A binder for this site has to cover a mostly helical patch where small and hydrophobic side chains lie among charged ones, without burying polar groups that have no partner. The target is a bacterial DUF523 domain-containing protein, and the binder is a nanobody. All structures and outcomes here are computed predictions, untested by experiment.

Target: MARRSRRLILLAHCILNQNAVVQPLARAPAVLQGVVSACVEAGVGLLQLPCPEMVARGPERAQDDRRGYDNDAYRALCRNLLAPLVAQVRAYRDAGYEVVGLVGIGNSPSCGLDTTNEGGARPGRGVFMEELLALLPELEGRYLEVPRRYGQDPAVTAAFDVRLQSFCAKGDLP

Starting nanobody: QVQLVESGGGLVQVGGSLRLSCVVSGSISTLGEMGWYRQAPGKRREMVADIFAVGITVYAGSVKGRFTISRDNAKKTSYLQMNNVKPEDTGVYYCRLIGRGDYWGQGTQVTVSS

Predicted structure:
């Protein structure tokens, strides 16, 4: 049997590094442990996305919403940061590896997938994730997002961790 | 208490060069993203060049290859080197700082003469 699972998942940067989050919105001191544990237990390798907001404005940046980030300069930055990651994902796929999916951050102006922040929480997609899915459209419909109250509400947290375990455990079943 | 002061504007001949500076003063611990924008008479303010906190740069298509943005964090200064200027580069140039706040300078006039 092979040591490598040949399965991987793309994670928004802050799932593996809460130090990149705007301070009032951090949900843990270091990592979102439940999310990491669910992926590791499923035998799925973790491919961390860059944090475009930290790259653009630094770790001490003020909170902003989608209107502050939805511009040509930031979108060009996002594509620049994504290019080497997209090349890696394509190399894995060409070699027959399974990209299980993508995990974003609910209500994030950059990393939201079904919800974002623009004058408050609303349905929509973050700027960085719009650019990512334009480059890897096969990930459309193959994603979850960490809910707003993850790490604060035990029921929300537990429900998401269960959902993620199921998401990661799915494979080509007969 | 954060202030951005542009300097280096003025009259420049077509094909010439000009260097703009933007000095940040006041109580600020980190600089974040710095940019240069311009506004021609009767037109909207447009991004010219941007330099992100980690040093990555982006440029408007109309200036790419001719203008270079840089920064000196020790001097709290951003620079816009304008080479091979064209009449359409005429306008008021504003520096911008985004980090713990969003700040604009007062602007410096650049006029390209034939």
């Amino acid at each position: 049997m092979a040591r490598r699972s040949r399965r991987l998942i793309l994670l928004a940067h802050c799932i593996l590094n809460q130090n990149a989050v705007v301070q009032p919105l951090a949900r843990a001191p270091a990592v979102l442990q439940g999310v990491v544990s669910a992926c590791v237990e499923a035998g799925v390798g973790l491919l961390q996305l860059p944090c475009p907001e930290m790259v653009a404005r630094g770790p001490e940046r003020a909170q902003d919403d989608r209107r502050g980030y939805d511009n040509d300069a930031y979108r060009a930055l996002c594509r620049n940061l994504l290019a080497p990651l997209v090349a890696q994902v394509r190399a894995y796929r060409d070699a027959g590896y399974e990209v299980v999916g993508l995990v974003g951050i609910g209500n994030s102006p950059s990393c939201g997938l079904d919800t974002t922040n623009e004058g408050g929480a609303r349905p929509g997609r973050g700027v960085f994730m719009e650019e990512l899915l334009a480059l890897l459209p096969e990930l459309e419909g193959r994603y979850l997002e960490v809910p707003r109250r993850y790490g604060q509400d035990p029921a929300v947290t537990a429900a998401f961790d269960v959902r993620l375990q199921s998401f990661c455990a799915k494979g080509d079943l007969p | 208490q954060v202030q951005l002061v542009e300097s280096g504007g003025g009259l420049v001949q077509v094909g010439g060069s000009l260097r703009l500076s933007c000095v940040v003063s006041g109580s600020i611990s980190t600089l974040g993203e710095m940019g240069w924008y311009r506004q021609a008479p009767g037109k909207r303010r447009e991004m010219v060049a941007d330099i992100f906190a980690v040093g990555i740069t982006v440029y408007a298509g109309s200036v790419k290859g001719r203008f270079t943005i840089s920064r000196d964090n020790a001097k709290k200064t951003s620079y816009l080197q304008m080479n091979n200027v064209k009449p359409e580069d005429t306008g008021v140039y504003y520096c911008r700082l985004i980090g713990r706040g969003d700040y604009w300078g007062q602007g410096t006039q650049v006029t390209v003469s034939s």

Numbering is sequential along each chain, not by an antibody scheme, and all mutations are in the binder. At the start, its CDR2 loop lies against target Val55, Ala56, Ala73 and Leu77, while its Glu33 and Arg100 form salt bridges with target Arg57 and Glu60, respectively.

## Mutant 1

Phenylalanine 52 to tryptophan scores below the starting design. The phenyl ring rests on target Ala56, Ala73 and Leu77. Tryptophan, in a different pose, meets Ala56, Arg57, Tyr69 and Tyr74, which suggests it is too bulky for the original spot. The start remains the running best.

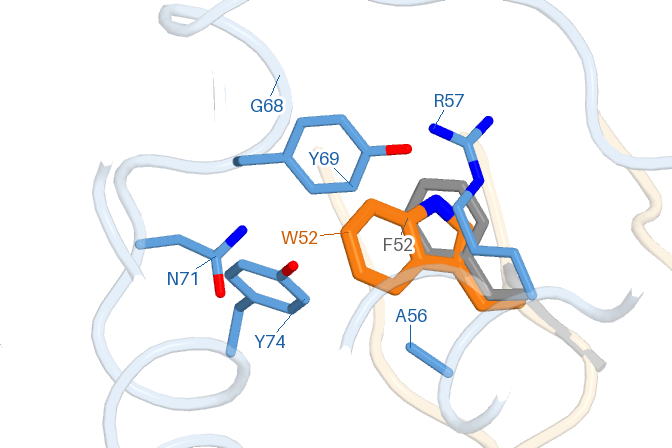
Phenylalanine 52 (old, gray, overlaid on the new pose) to tryptophan (new, orange), with target Ala56, Arg57, Tyr69 and Tyr74 in blue. Each close-up shows one of several predicted models, with close polar atoms joined by dashes; the text goes by what most predictions agree on, which may be fewer bonds.

## Mutant 2

Isoleucine 56 to glutamate scores level with the running best and is not kept. Glutamate still touches target Leu77 and adds a hydrogen bond to Asn80, perhaps offset by the cost of placing charge beside a hydrocarbon.

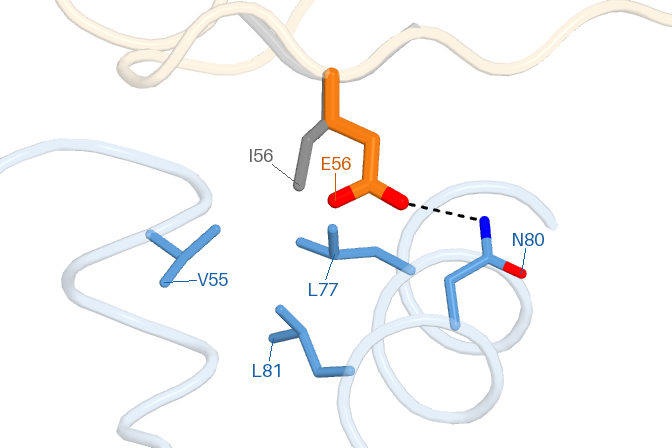
Isoleucine 56 to glutamate, near target Leu77 and Asn80.

## Mutant 3

Valine 54 to threonine, with arginine 96 to leucine, is predicted to improve binding, giving a new running best. Valine contacts target Val55. Threonine, similar in shape but carrying a hydroxyl, hydrogen-bonds to the Val55 and Ala56 backbone and reaches Arg57. The pose shifts, and binder Glu33 loses its salt bridge. Position 96 has no lasting contact either way, so threonine is the likelier, though unproven, contributor.

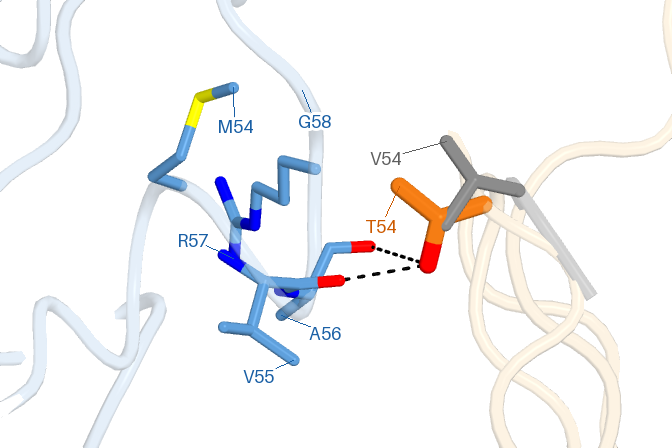
Valine 54 to threonine beside target Val55, Ala56 and Arg57, with the old binder overlaid on the new pose.

## Mutant 4

Phenylalanine 52 to tyrosine, with isoleucine 56 to methionine, scores far below the running best and is dropped. The original pair covers target Val55, Ala56, Ala73, Tyr74 and Leu77. The mutant has no reliable placement, so contacts cannot tell us which mutation is responsible.

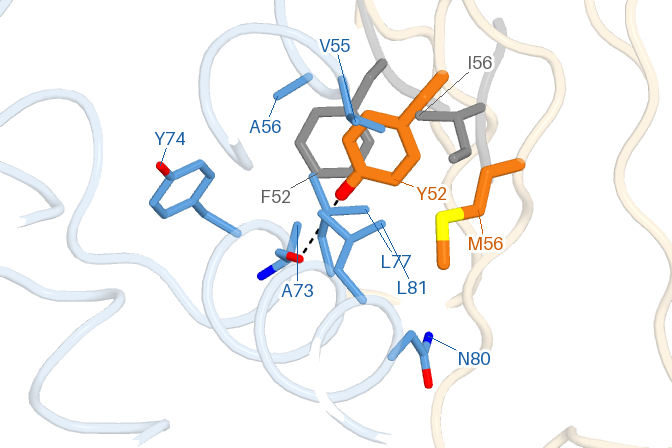
Phenylalanine 52 to tyrosine and isoleucine 56 to methionine, with target Val55, Ala56, Tyr74 and Leu77.

## Mutant 5

Threonine 54 to valine, with valine 58 to alanine, is expected to reduce affinity sharply and is discarded. One removes the hydroxyl facing the target backbone; the other shortens a side chain touching target Ala73, Ala76 and Leu77. Either loss could matter, and no trustworthy pose emerges.

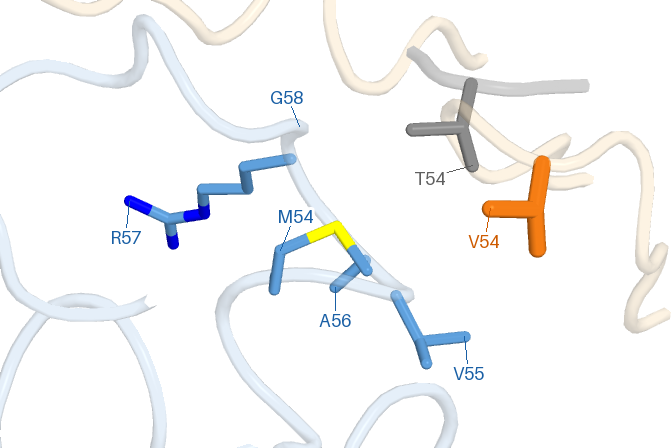
Threonine 54 to valine, near target Val55, Ala56 and Arg57.

## Mutant 6

Glycine 32 to asparagine, with isoleucine 56 to tyrosine, scores above the running best and replaces it. Asparagine reaches target Arg57, where glycine made no stable contact. Tyrosine keeps isoleucine's packing on target Val55 and Leu77 and adds a hydrogen bond to Asn80, plausibly suiting this partly polar surface. Binder Glu33 also regains its salt bridge.

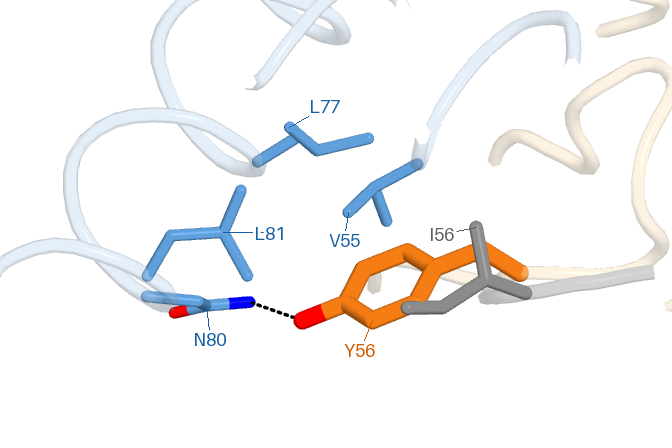
Isoleucine 56 to tyrosine, near target Val55, Leu77 and Asn80.

## Mutant 7

Asparagine 32 to glycine, with glycine 99 to aspartate, leaves predicted binding essentially unchanged and is not adopted. Neither new residue holds onto the target, and the Glu33 salt bridge and Tyr56 hydrogen bond disappear from the binder. Those interactions, like asparagine's contact with target Arg57, appear dispensable.

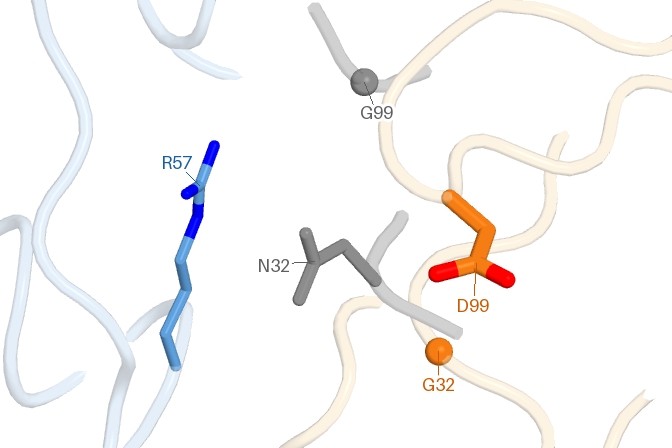
Asparagine 32 to glycine and glycine 99 to aspartate, with target Arg57.

## Mutant 8

Phenylalanine 52 to isoleucine, with tyrosine 56 to phenylalanine, is predicted to impair binding severely and is rejected. The pair removes a ring from beside target Tyr74 and a hydroxyl from beside Asn80. With the pose uncertain, their effects cannot be separated.

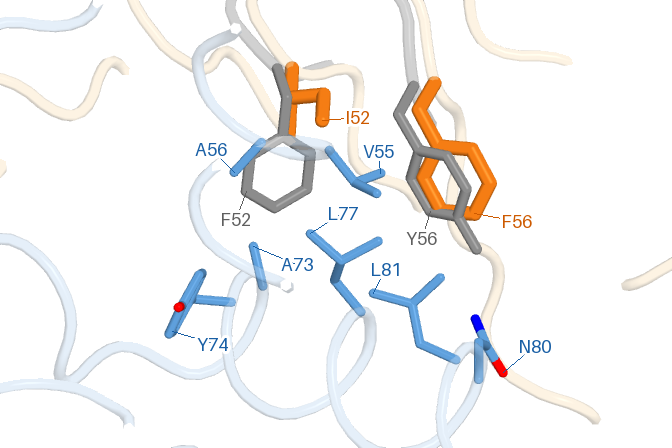
Phenylalanine 52 to isoleucine and tyrosine 56 to phenylalanine, with target Tyr74, Leu77 and Asn80.

## Mutant 9

Glutamate 33 to threonine is expected to enhance affinity and joins the running best. The salt bridge to target Arg57 goes, and threonine only grazes Ala73, so contacts do not explain the gain. Possibly the charge pair never repaid the cost of shedding its water.

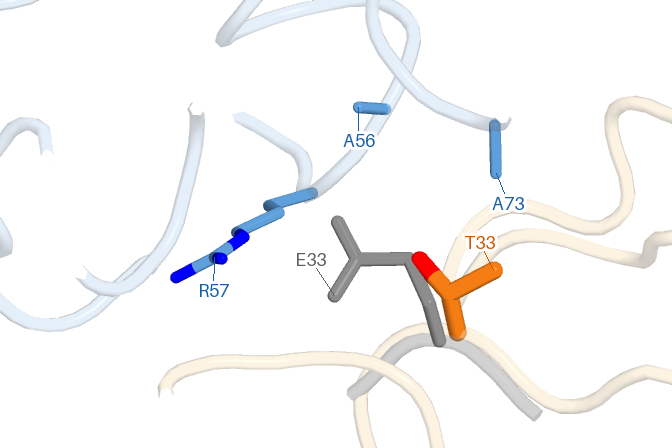
Glutamate 33 to threonine, near target Arg57 and Ala73.

## Mutant 10

Phenylalanine 52 to tyrosine, with glycine 99 to glutamine, scores far below the running best, which stands. Tyrosine hydrogen-bonds to the backbone of target Ala73 but loses packing on Ala73 and Tyr74. Position 99 only skims the target before and after, so the likelier problem is a hydroxyl disturbing the ring's fit.

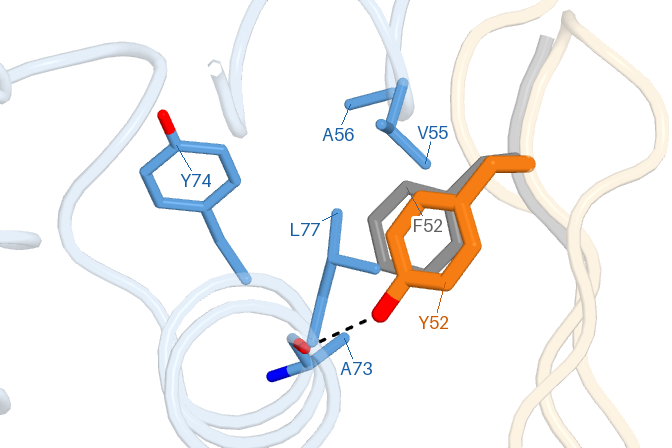
Phenylalanine 52 to tyrosine, among target Ala56, Ala73, Tyr74 and Leu77.

## Mutant 11

Alanine 53 to methionine, with isoleucine 98 to glutamine, is predicted to impair binding and is set aside. Methionine touches target Arg57 but loses alanine's backbone hydrogen bond to Ala56, perhaps because its bulk displaces the loop. Glutamine preserves isoleucine's contact with target Asn71.

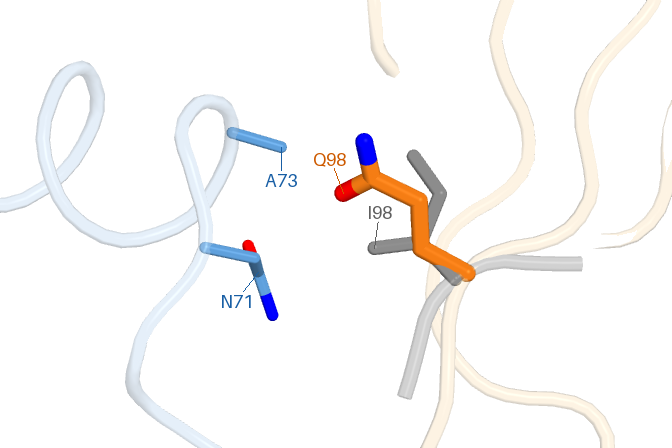
Isoleucine 98 to glutamine, near target Asn71 and Ala73.

## Mutant 12

Aspartate 50 to tyrosine, with glycine 99 to glutamate, is predicted to improve binding, and both carry forward. Aspartate touches target Ala73, whereas tyrosine covers Asp72 as well. Replacing a negative charge near that acidic residue with a broad ring plausibly helps. Glu99 makes no persistent contact, though its share is not isolated.

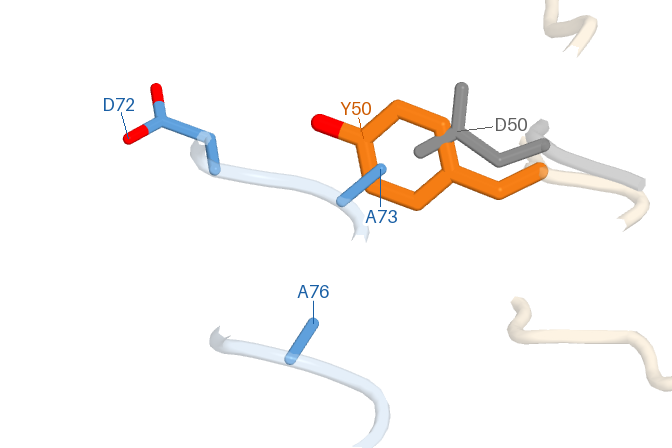
Aspartate 50 to tyrosine, beside target Asp72 and Ala73.

## Mutant 13

Tyrosine 50 to histidine, with threonine 54 to isoleucine, is expected to reduce affinity greatly and is dropped. The smaller ring retains target Ala73 but loses Asp72. Isoleucine lies against target Met54 and Val55 without threonine's hydrogen bonds, apparently a poor exchange.

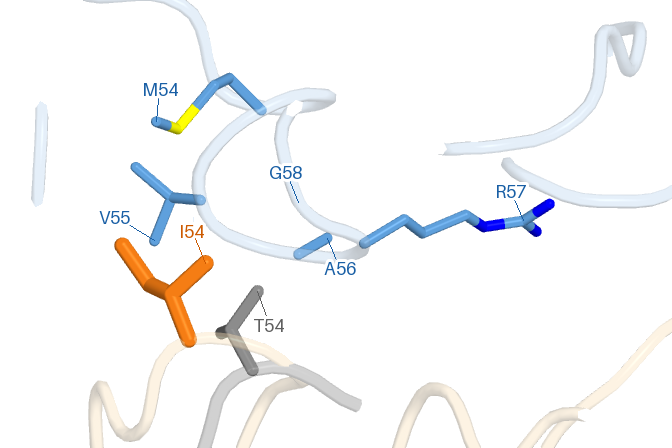
Threonine 54 to isoleucine, near target Met54, Val55 and Ala56.

## Mutant 14

Threonine 54 to valine, with tyrosine 56 to isoleucine, scores below the running best and is not kept. Valine retains the backbone hydrogen bond to target Ala56 but loses the bond and packing to Val55. Isoleucine falls short of target Leu81, which tyrosine now reaches. Both losses may contribute.

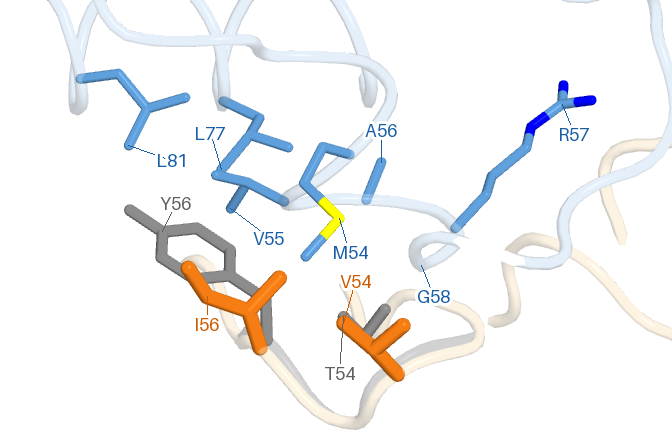
Threonine 54 to valine and tyrosine 56 to isoleucine, with target Val55, Ala56, Leu77 and Leu81.

## Mutant 15

Isoleucine 98 to serine is expected to leave affinity about the same, so isoleucine stays. Serine only brushes target Asn71, suggesting that isoleucine's packing there is worth little.

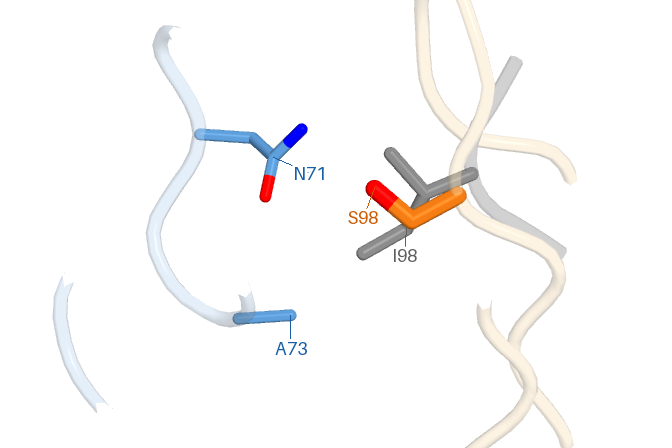
Isoleucine 98 to serine, near target Asn71.

## Mutant 16

Phenylalanine 52 to isoleucine, with alanine 53 to tyrosine, scores far below the running best and is discarded. Isoleucine keeps target Ala56 but loses Ala73, Tyr74 and Leu77. Tyrosine makes little contact, and binder positions 53 and 54 both lose their backbone bonds to Ala56. The loop seems to be lifted from its seat.

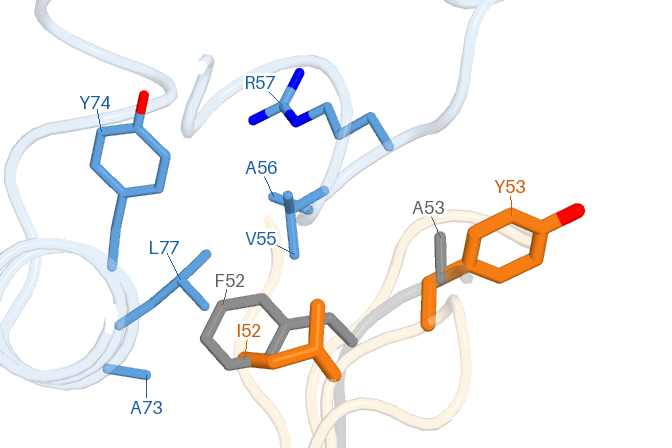
Phenylalanine 52 to isoleucine and alanine 53 to tyrosine, with target Ala56, Arg57, Tyr74 and Leu77.

## Mutant 17

Tyrosine 50 to leucine, with tyrosine 56 to phenylalanine, is predicted to impair binding and is rejected. Phenylalanine keeps tyrosine's packing partners and adds target Asn80, while leucine loses Asp72. That hints at position 50, although binder Thr54 also loses its hold on target Ala56.

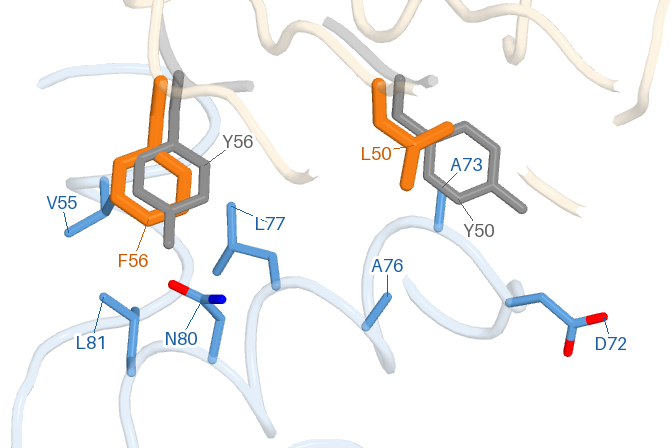
Tyrosine 50 to leucine and tyrosine 56 to phenylalanine, with target Asp72, Ala73, Leu77 and Asn80.

## Mutant 18

Tyrosine 50 to aspartate, with valine 58 to alanine, scores below the running best, which holds. Aspartate gives up contact with target Asp72 and restores a like charge nearby. Alanine loses valine's faint contacts with target Ala76, Leu77 and Asn80, probably the smaller loss.

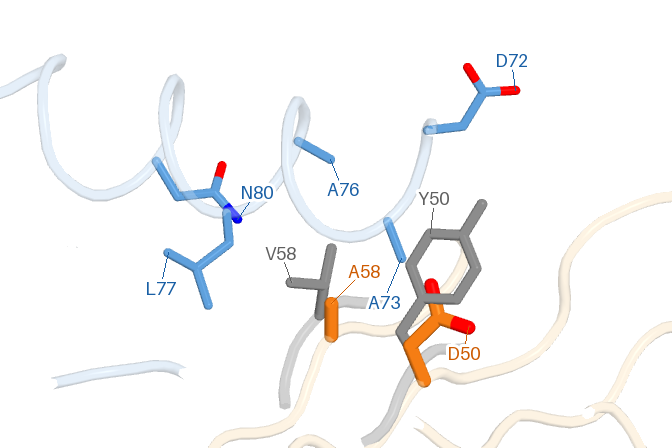
Tyrosine 50 to aspartate and valine 58 to alanine, with target Asp72, Ala73, Ala76 and Leu77.

## What the target wants

Mutant 12 is the best overall, scoring far above the start with a confidently modelled interface. It carries Asn32, Thr33, Tyr50, Thr54, Tyr56, Leu96 and Glu99.

Final nanobody: QVQLVESGGGLVQVGGSLRLSCVVSGSISTLNTMGWYRQAPGKRREMVAYIFATGYTVYAGSVKGRFTISRDNAKKTSYLQMNNVKPEDTGVYYCLLIERGDYWGQGTQVTVSS

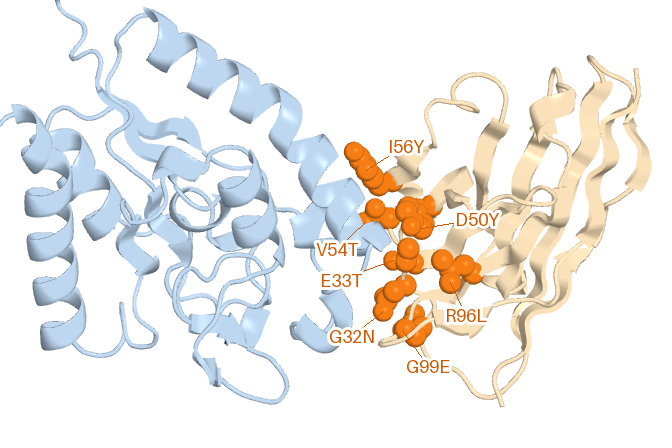
The final complex, with the target pale blue, the binder pale orange and the changed side chains as orange spheres.

The predictions favor an interface carried by CDR2. Binder position 52 suits phenylalanine, set among target Ala56, Ala73, Tyr74 and Leu77. A small alanine at 53 and a threonine at 54 allow hydrogen bonds to the backbone of target Val55 and Ala56. Tyrosine at 50 covers target Asp72 and Ala73, and tyrosine at 56 spans Val55, Leu77 and Leu81. Most of these preferences are inferred from paired mutations.

Outside that loop, neutral threonine is favored over glutamate at 33, while 32, 98 and 99 seem tolerant. Binder Arg100 forms salt bridges with target Asp64 and Asp65, close to the like charge of Arg67, but its importance is untested. The predictions argue against tryptophan, tyrosine or isoleucine at 52, bulk at 53, pure hydrocarbon at 54, and smaller side chains at 50.